Student: How does a small protein grip a surface where lysines and arginines, which like water, sit beside aromatic and aliphatic groups, which avoid it? That is the problem at this site on a NUDIX domain-containing protein from the Bacteroidota/Chlorobiota group.

The target is: MKKLIDVYPYRVDGKNVEFLILKRSSKKIYAHQWRMVGGKVQENEQYWKAALRELKEEISISPIKFWTVPSLNNFYEHSSDSIHHIPAFAAQMDSNDDNISLDDEHSGYYWVKADQINEYIHWPEQRRLIKMIDDILTNQQILPEWIIDIK

The starting binder, a 69-residue minibinder, is: HQSRAEILAEFEEALEDIAAQFAEVAEIEETGDYSELILGGQASVESPVAQIAQDFVDYVEDYKEKLLQ

Here is the predicted structure of the unmutated complex.
Amino acid sequence: MKKLIDVYPYRVDGKNVEFLILKRSSKKIYAHQWRMVGGKVQENEQYWKAALRELKEEISISPIKFWTVPSLNNFYEHSSDSIHHIPAFAAQMDSNDDNISLDDEHSGYYWVKADQINEYIHWPEQRRLIKMIDDILTNQQILPEWIIDIK
Amino acid sequence: HQSRAEILAEFEEALEDIAAQFAEVAEIEETGDYSELILGGQASVESPVAQIAQDFVDYVEDYKEKLLQ
């Protein structure tokens, strides 16, 4: 069973929070679908380090704040009779940095508000986690124990 | 507004993309690495093969529609 991670990049301008979604290349399975950043954890790699590596590989910029979301992307996959627990990480991007450069597995990107997310992301757990992150950022606070020191 | 040569070139590129997607499925089956299917949160309601087949049908219909304009 491969270890996996999801990353939820976002930017903040005052009270406005937007999430980065990526469009899959026409050469990949699930072509043209909108997805969050994600990938495999390598041998002897920690989950959070894999999350930072995948983010850098896919969009070429680094976050200014990085934290673990206090929930997991969980689901049962019936064709393999598998239960998946995928750690979720939130990555605050600098709202003044517009130097996104996609890898060759993605053909475009878009910044969307949480209330628009259902137009693009069809997976219920990712929708739930995006709304959880949005609620934490707008109505609550990021707890110190969630913050990962990336400096 | 596209010429017929441009329409054919777009369709040929779409076929190359379909071939690349089937090659990815073959690699997944050979290695048993289903991570790409998993990363979307939940499995698609369709198998990778069924989705590629639908994309192919859509490309054929688009090609046909453009030729009839």

Tutor: Every structure and outcome here is a computed prediction, not a measurement. Each trial mutates the best binder so far, which we call the working design, and is compared with it.

Student: The first trial is A20E/D33G. Binder Ala20, in helix 1, grazes target Lys27, while Asp33, in a loop, rests against target Lys2 and forms a salt bridge with Lys40. What is the predicted effect on binding?

Tutor: Strongly negative, so the working design stands. No reliable pose emerges. Glycine removes a carboxylate beside lysines and loosens the backbone, a plausible cause, though A20E may share the blame.

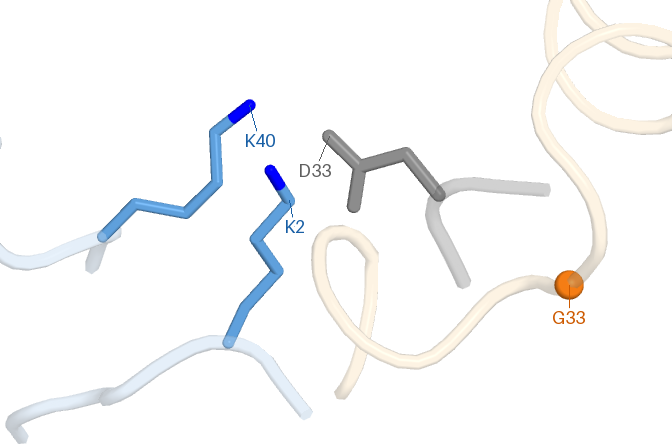
D33G near target Lys2 and Lys40, with the variant laid onto the earlier pose; in close-ups, old side chains are gray, new ones orange and target residues blue. In every panel, a dashed line is a polar contact in that particular model; a bond that most other predictions lack is treated as absent in the text.

Student: Now A20D/A43G, where the binder's loop residue Ala43 lies against target Glu77. Does this retain, exceed or fall short of the working design's predicted binding?

Tutor: It retains it and is not adopted. Asp20 forms a salt bridge with target Lys27, while Gly43 has no lasting contact. Gain and loss may cancel, or both may matter little.

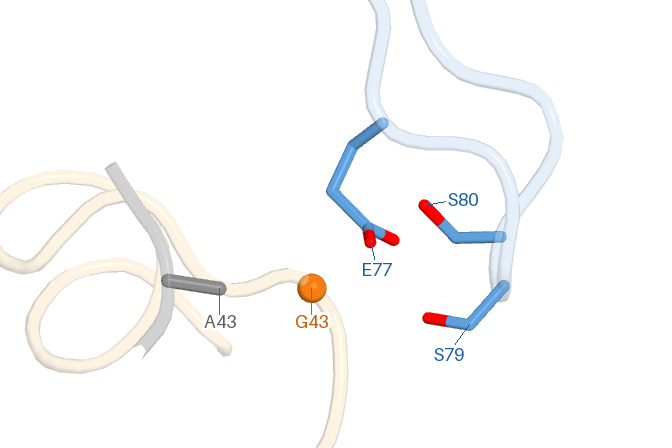
A43G near target Glu77, Ser79 and Ser80, with the old binder laid onto the new pose.

Student: In D17K/L39P, Asp17 of helix 1 hydrogen-bonds to target Ser26 and pairs with Lys27. Leu39 of helix 2 sits on target Leu4 and Gly39. What is the expected outcome?

Tutor: Probably diminished binding, so we drop both. Lys17 keeps the hydrogen bond but loses the salt bridge, and Pro39 moves to target Trp123. New backbone hydrogen bonds apparently cannot offset putting like charges together, losing the leucine's packing, or both.

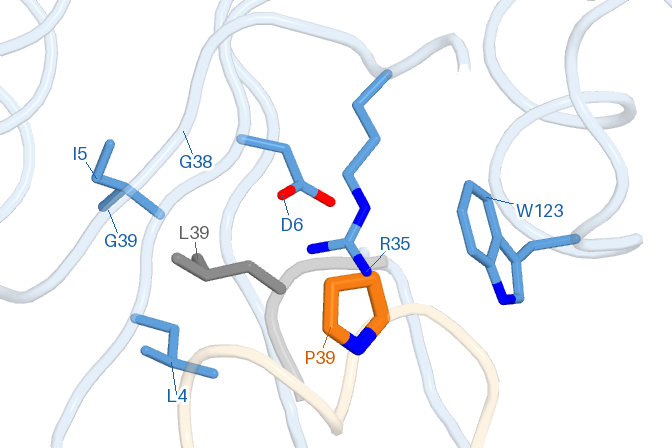
L39P with target Leu4, Gly38, Gly39 and Trp123.

Student: L39I/Y59Q changes that same leucine, plus helix 3's Tyr59, which brushes target His32. What is the predicted effect?

Tutor: Neutral, and neither is kept. Ile39 still meets target Leu4, though not Gly39, and Gln59 makes no regular contact. A similarly sized aliphatic group seems sufficient at 39.

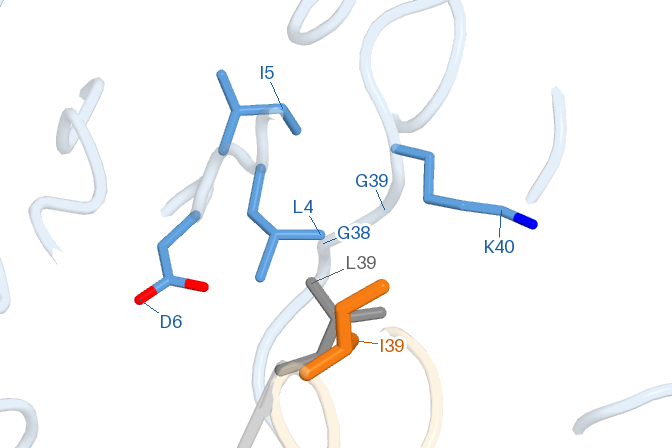
L39I with target Leu4, Gly38 and Gly39.

Student: E46H/D55N alters helix 3 residues with no persistent target contact. How does predicted binding compare with the working design?

Tutor: It holds level, so nothing carries forward. His46 makes a backbone hydrogen bond to target Tyr30, and Asn55 skims Ala31. These positions seem peripheral.

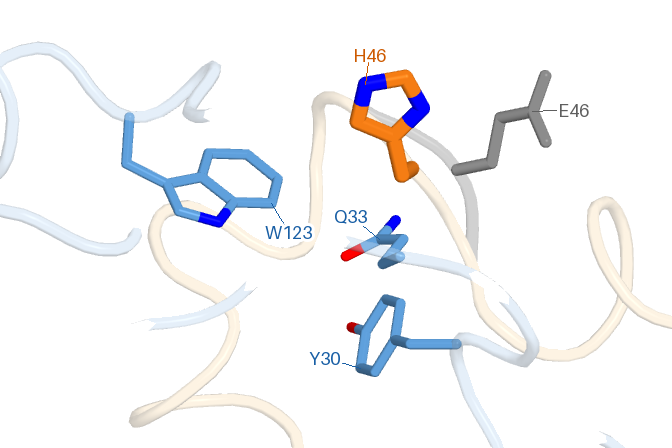
E46H with target Tyr30, Gln33 and Trp123.

Student: For G40M/P48A, Gly40 in helix 2 only just reaches target Arg35 and Trp123, and Pro48 in helix 3 grazes target Tyr30. What should we expect?

Tutor: Probably improved binding, and both enter the working design. Met40 lies against target Arg24, Tyr30 and Arg35, with a backbone hydrogen bond to Trp123. Ala48 meets Ile29 and Tyr30, and its backbone hydrogen-bonds to Tyr30. Methionine plausibly fills empty space beside the ring and the arginine stems, while alanine supplies the amide hydrogen that proline lacks. Either could be responsible.

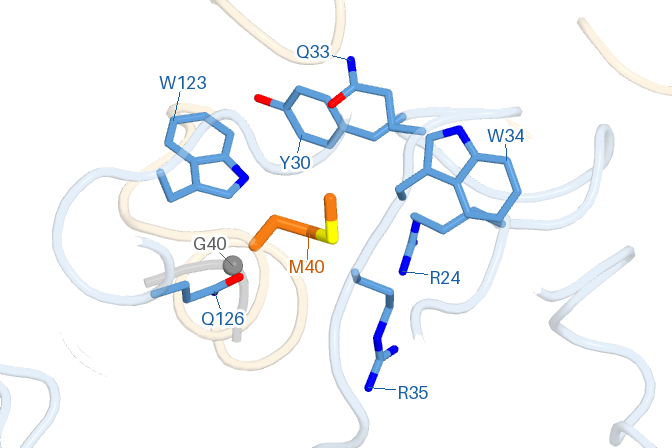
G40M with target Arg24, Tyr30, Arg35 and Trp123.

Student: Next is Q21L/S47N. Gln21, in helix 1, hydrogen-bonds to target Ser26's backbone and lies along Lys27, Lys28 and Ile29. Ser47, in helix 3, hydrogen-bonds to target Tyr30. What is the predicted effect?

Tutor: Negative, so both are discarded. Asn47 keeps its hydrogen bond, whereas Leu21 loses both the bond to Ser26 and the Ile29 contact. That suggests this target loop prefers a polar partner at 21.

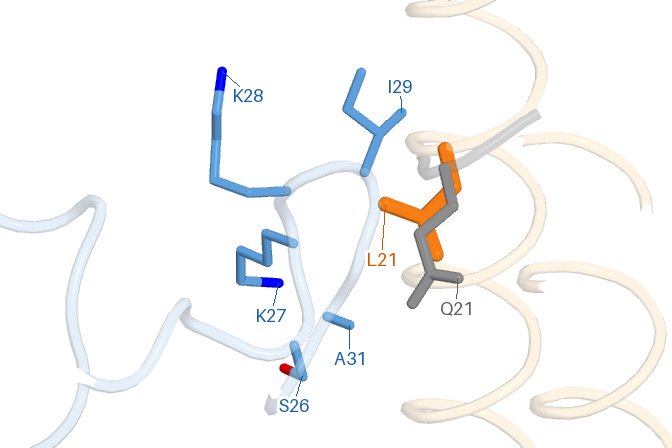
Q21L with target Ser26, Lys27, Lys28 and Ile29.

Student: D17E/S35E lengthens Asp17, the partner of target Ser26 and Lys27, and replaces helix 2's Ser35, which touches target Lys40. Does it match, beat or trail the working design's predicted binding?

Tutor: It trails far behind and is set aside. Glu17 keeps Ser26 but loses the Lys27 salt bridge. Glu35 touches target Leu4 and gains salt bridges with Lys2 and Lys40, while binder Leu39 loses a backbone hydrogen bond to target Gln126. The contacts do not readily explain so large a drop.

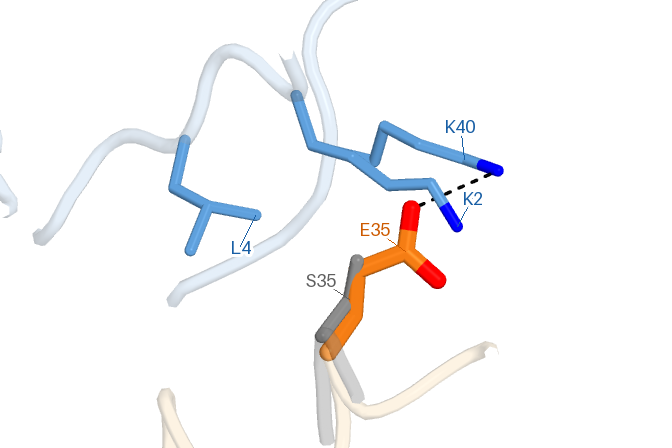
S35E with target Lys2, Leu4 and Lys40.

Student: In L39W/S44L, Leu39 now covers target Leu4, Gly38 and Gly39, and the binder's loop residue Ser44 makes a backbone hydrogen bond to target Tyr30. What is the expected outcome?

Tutor: Probably much weaker binding, so neither stays. The variant has no dependable pose. Tryptophan may be too bulky where leucine and isoleucine fit, but Leu44 could also disturb the loop.

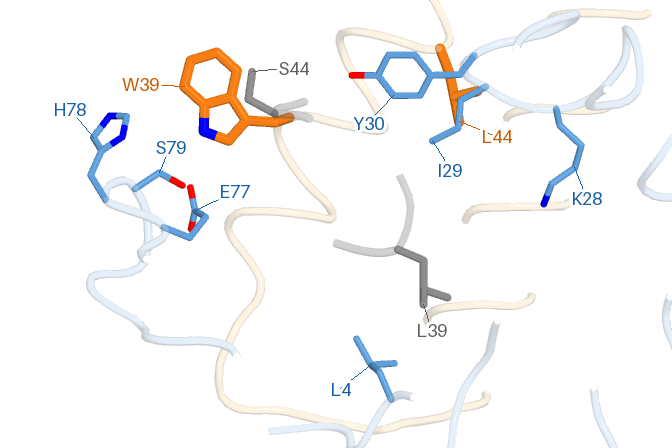
L39W/S44L laid onto the earlier pose, with target Leu4, Ile29, Tyr30 and Glu77.

Student: Then Y34R/Q51Y. Tyr34, in a binder loop, has no stable target partner. Gln51, in helix 3, touches target Tyr30 and hydrogen-bonds to Gln33. What is the predicted effect?

Tutor: Positive, and both join the working design. Arg34 forms a salt bridge with target Glu77, and Tyr51 lies against Tyr30 and Gln33. Binder Asp17 loses its salt bridge, though it touches Lys27. The new charge pair, the broader aromatic contact, or both may explain the gain.

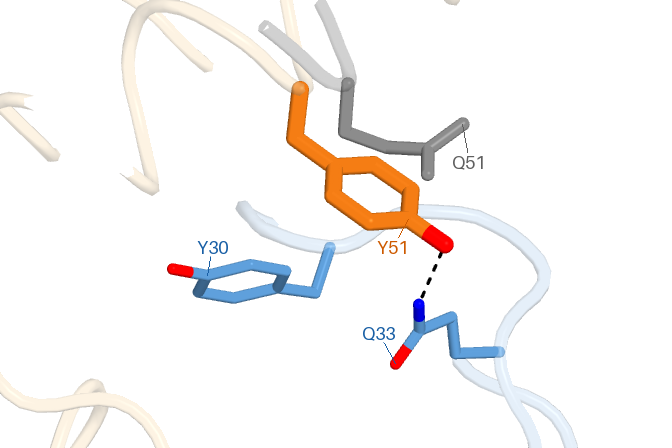
Q51Y with target Tyr30 and Gln33.

Student: I28L/S35N changes helix 1's Ile28, which brushes target Ile29, and Ser35, beside target Lys40. Does it retain, exceed or fall short of the working design's predicted binding?

Tutor: It falls far short and is dropped. Leu28 still only brushes Ile29, while Asn35 touches target Lys2, Leu4 and Lys40. Both larger residues at 35 accompany steep losses despite added contacts, which hints at crowding, although neither comes alone.

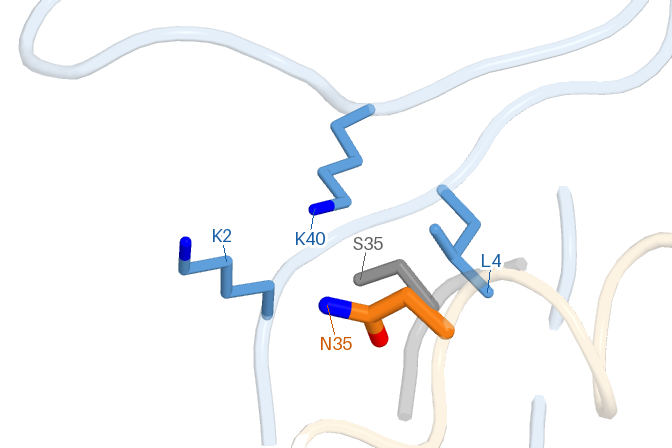
S35N with target Lys2, Leu4 and Lys40.

Student: R34Y/M40G restores starting residues. Arg34 pairs with target Glu77, and Met40 contacts target Arg24, Tyr30, Gln33 and Arg35. What should we expect?

Tutor: Probably diminished binding, so Arg34 and Met40 remain. Tyr34 finds no partner, Gly40 has just a backbone hydrogen bond to target Trp123, and binder Ala48 loses its bond to Tyr30. At least one of the removed side chains evidently helps.

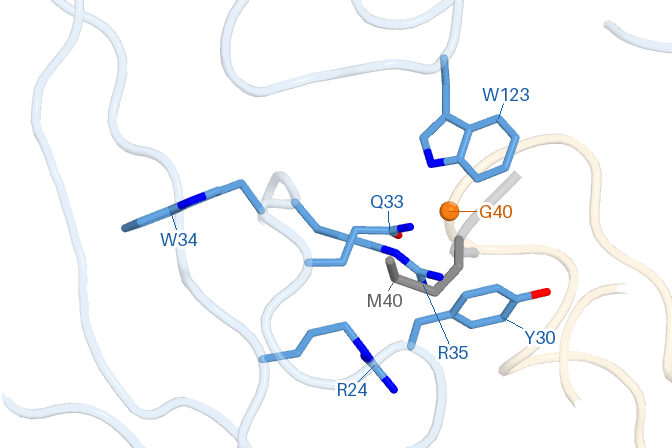
M40G with target Arg24, Tyr30, Arg35 and Trp123.

Student: Consider Q21F/E24S in helix 1. Gln21 bonds to target Ser26's backbone and lines the following loop residues. Glu24 pairs with target Lys28, touches Ile29 and hydrogen-bonds to its backbone. What is the predicted effect?

Tutor: Strongly negative, and neither is kept. No trustworthy pose results. Phenylalanine cannot replace the amide's hydrogen bond, and serine is short and uncharged, so helix 1 probably loses its hold on that loop.

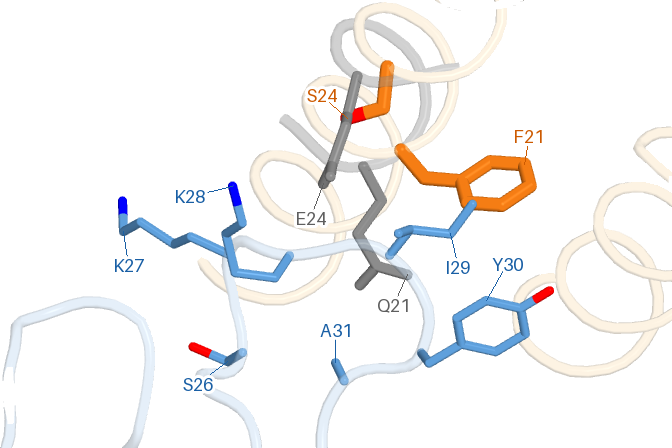
Q21F/E24S with target Ser26, Lys27, Lys28 and Ile29.

Student: E24Q/E36K changes that same Glu24, plus helix 2's Glu36, which pairs with target Arg24 and touches Ile29. How does predicted binding compare with the working design?

Tutor: It falls far below, so the glutamates stay. Both new residues touch target Ile29, and Gln24 keeps the hydrogen bond, but the salt bridges vanish. Since glutamine preserves glutamate's shape and Lys36 brings positive charge near an arginine, charge is the likely cause, at either position or both.

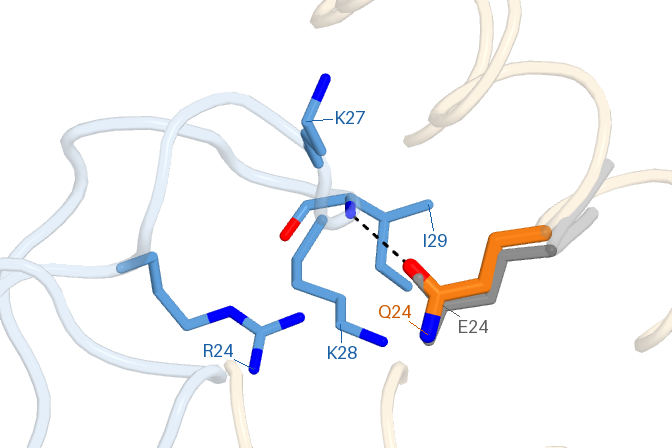
E24Q with target Lys28 and Ile29.

Student: In D17L/E36W, Asp17 hydrogen-bonds to target Ser26 and touches Lys27, and Glu36 again pairs with target Arg24. What is the expected outcome?

Tutor: Probably reduced binding, so we keep neither. Leu17 rests on Ser26 and Lys27 without the hydrogen bond, and Trp36 lies against target Arg24 and Arg35 without the salt bridge. Hydrophobic contact seems a poor substitute for these polar links.

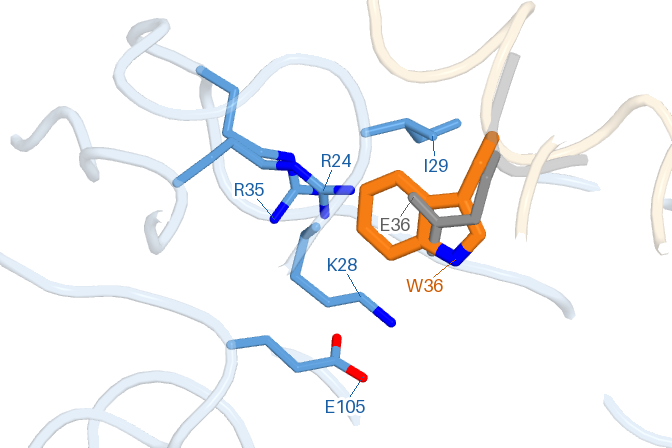
E36W with target Arg24 and Arg35.

Student: A43G/L68A changes Ala43, against target Glu77, and helix 3's Leu68, which has no consistent target contact. What is the predicted effect?

Tutor: Positive, and both are adopted. Gly43 grazes target Tyr30, binder Ser44 regains a backbone hydrogen bond to Tyr30, and Ala68 stays clear of the target. Glycine may let the loop settle, but A43G brings no gain alongside A20D in the earlier background, so the cause is uncertain.

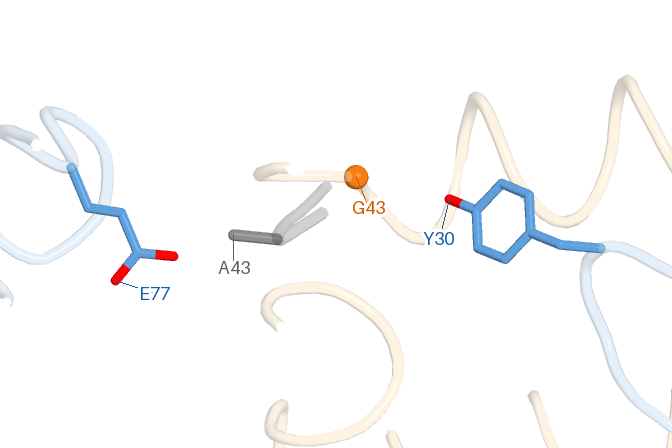
A43G with target Tyr30 and Glu77.

Student: Which design is best overall?

Tutor: This one, carrying Y34R/G40M/A43G/P48A/Q51Y/L68A. It is predicted to bind far better than the start, with a confidently modelled interface.

Its sequence is: HQSRAEILAEFEEALEDIAAQFAEVAEIEETGDRSELILMGQGSVESAVAYIAQDFVDYVEDYKEKLAQ

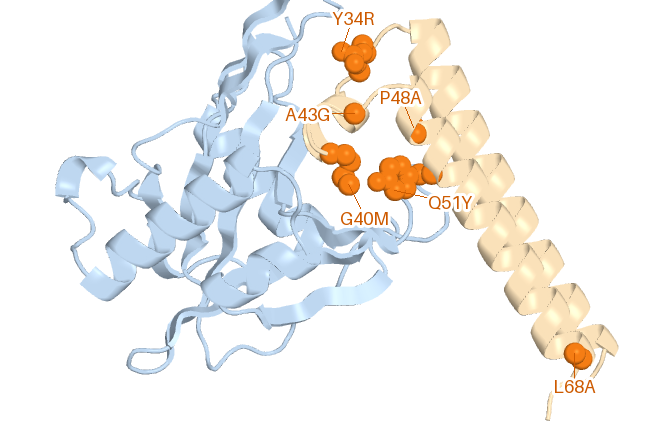
The final complex, with the target pale blue, the binder pale orange and side chains that differ from the start as orange spheres.

Student: So what does this target want from a binder?

Tutor: The predictions favor close packing surrounded by matched polar groups, although paired mutations leave individual credit uncertain. Around target Tyr30, they favor hydrophobic Leu37 and Met40, aromatic Tyr51, and hydrogen bonds from Ser44, Ser47 and Ala48. Target Leu4 suits aliphatic residues at binder positions 38 and 39.

Along the target loop from Ser26 to Ile29, they favor hydrogen bonds from Asp17 and Gln21. Binder Glu24, Asp33 and Glu36 supply negative charge to target Lys28, Lys40 and Arg24, respectively, while Arg34 offers positive charge to target Glu77.

They argue against removing those charges, making 17 or 21 hydrophobic, enlarging Ser35, or putting proline or tryptophan at 39. Extra contacts alone, even salt bridges, do not ensure better predicted binding.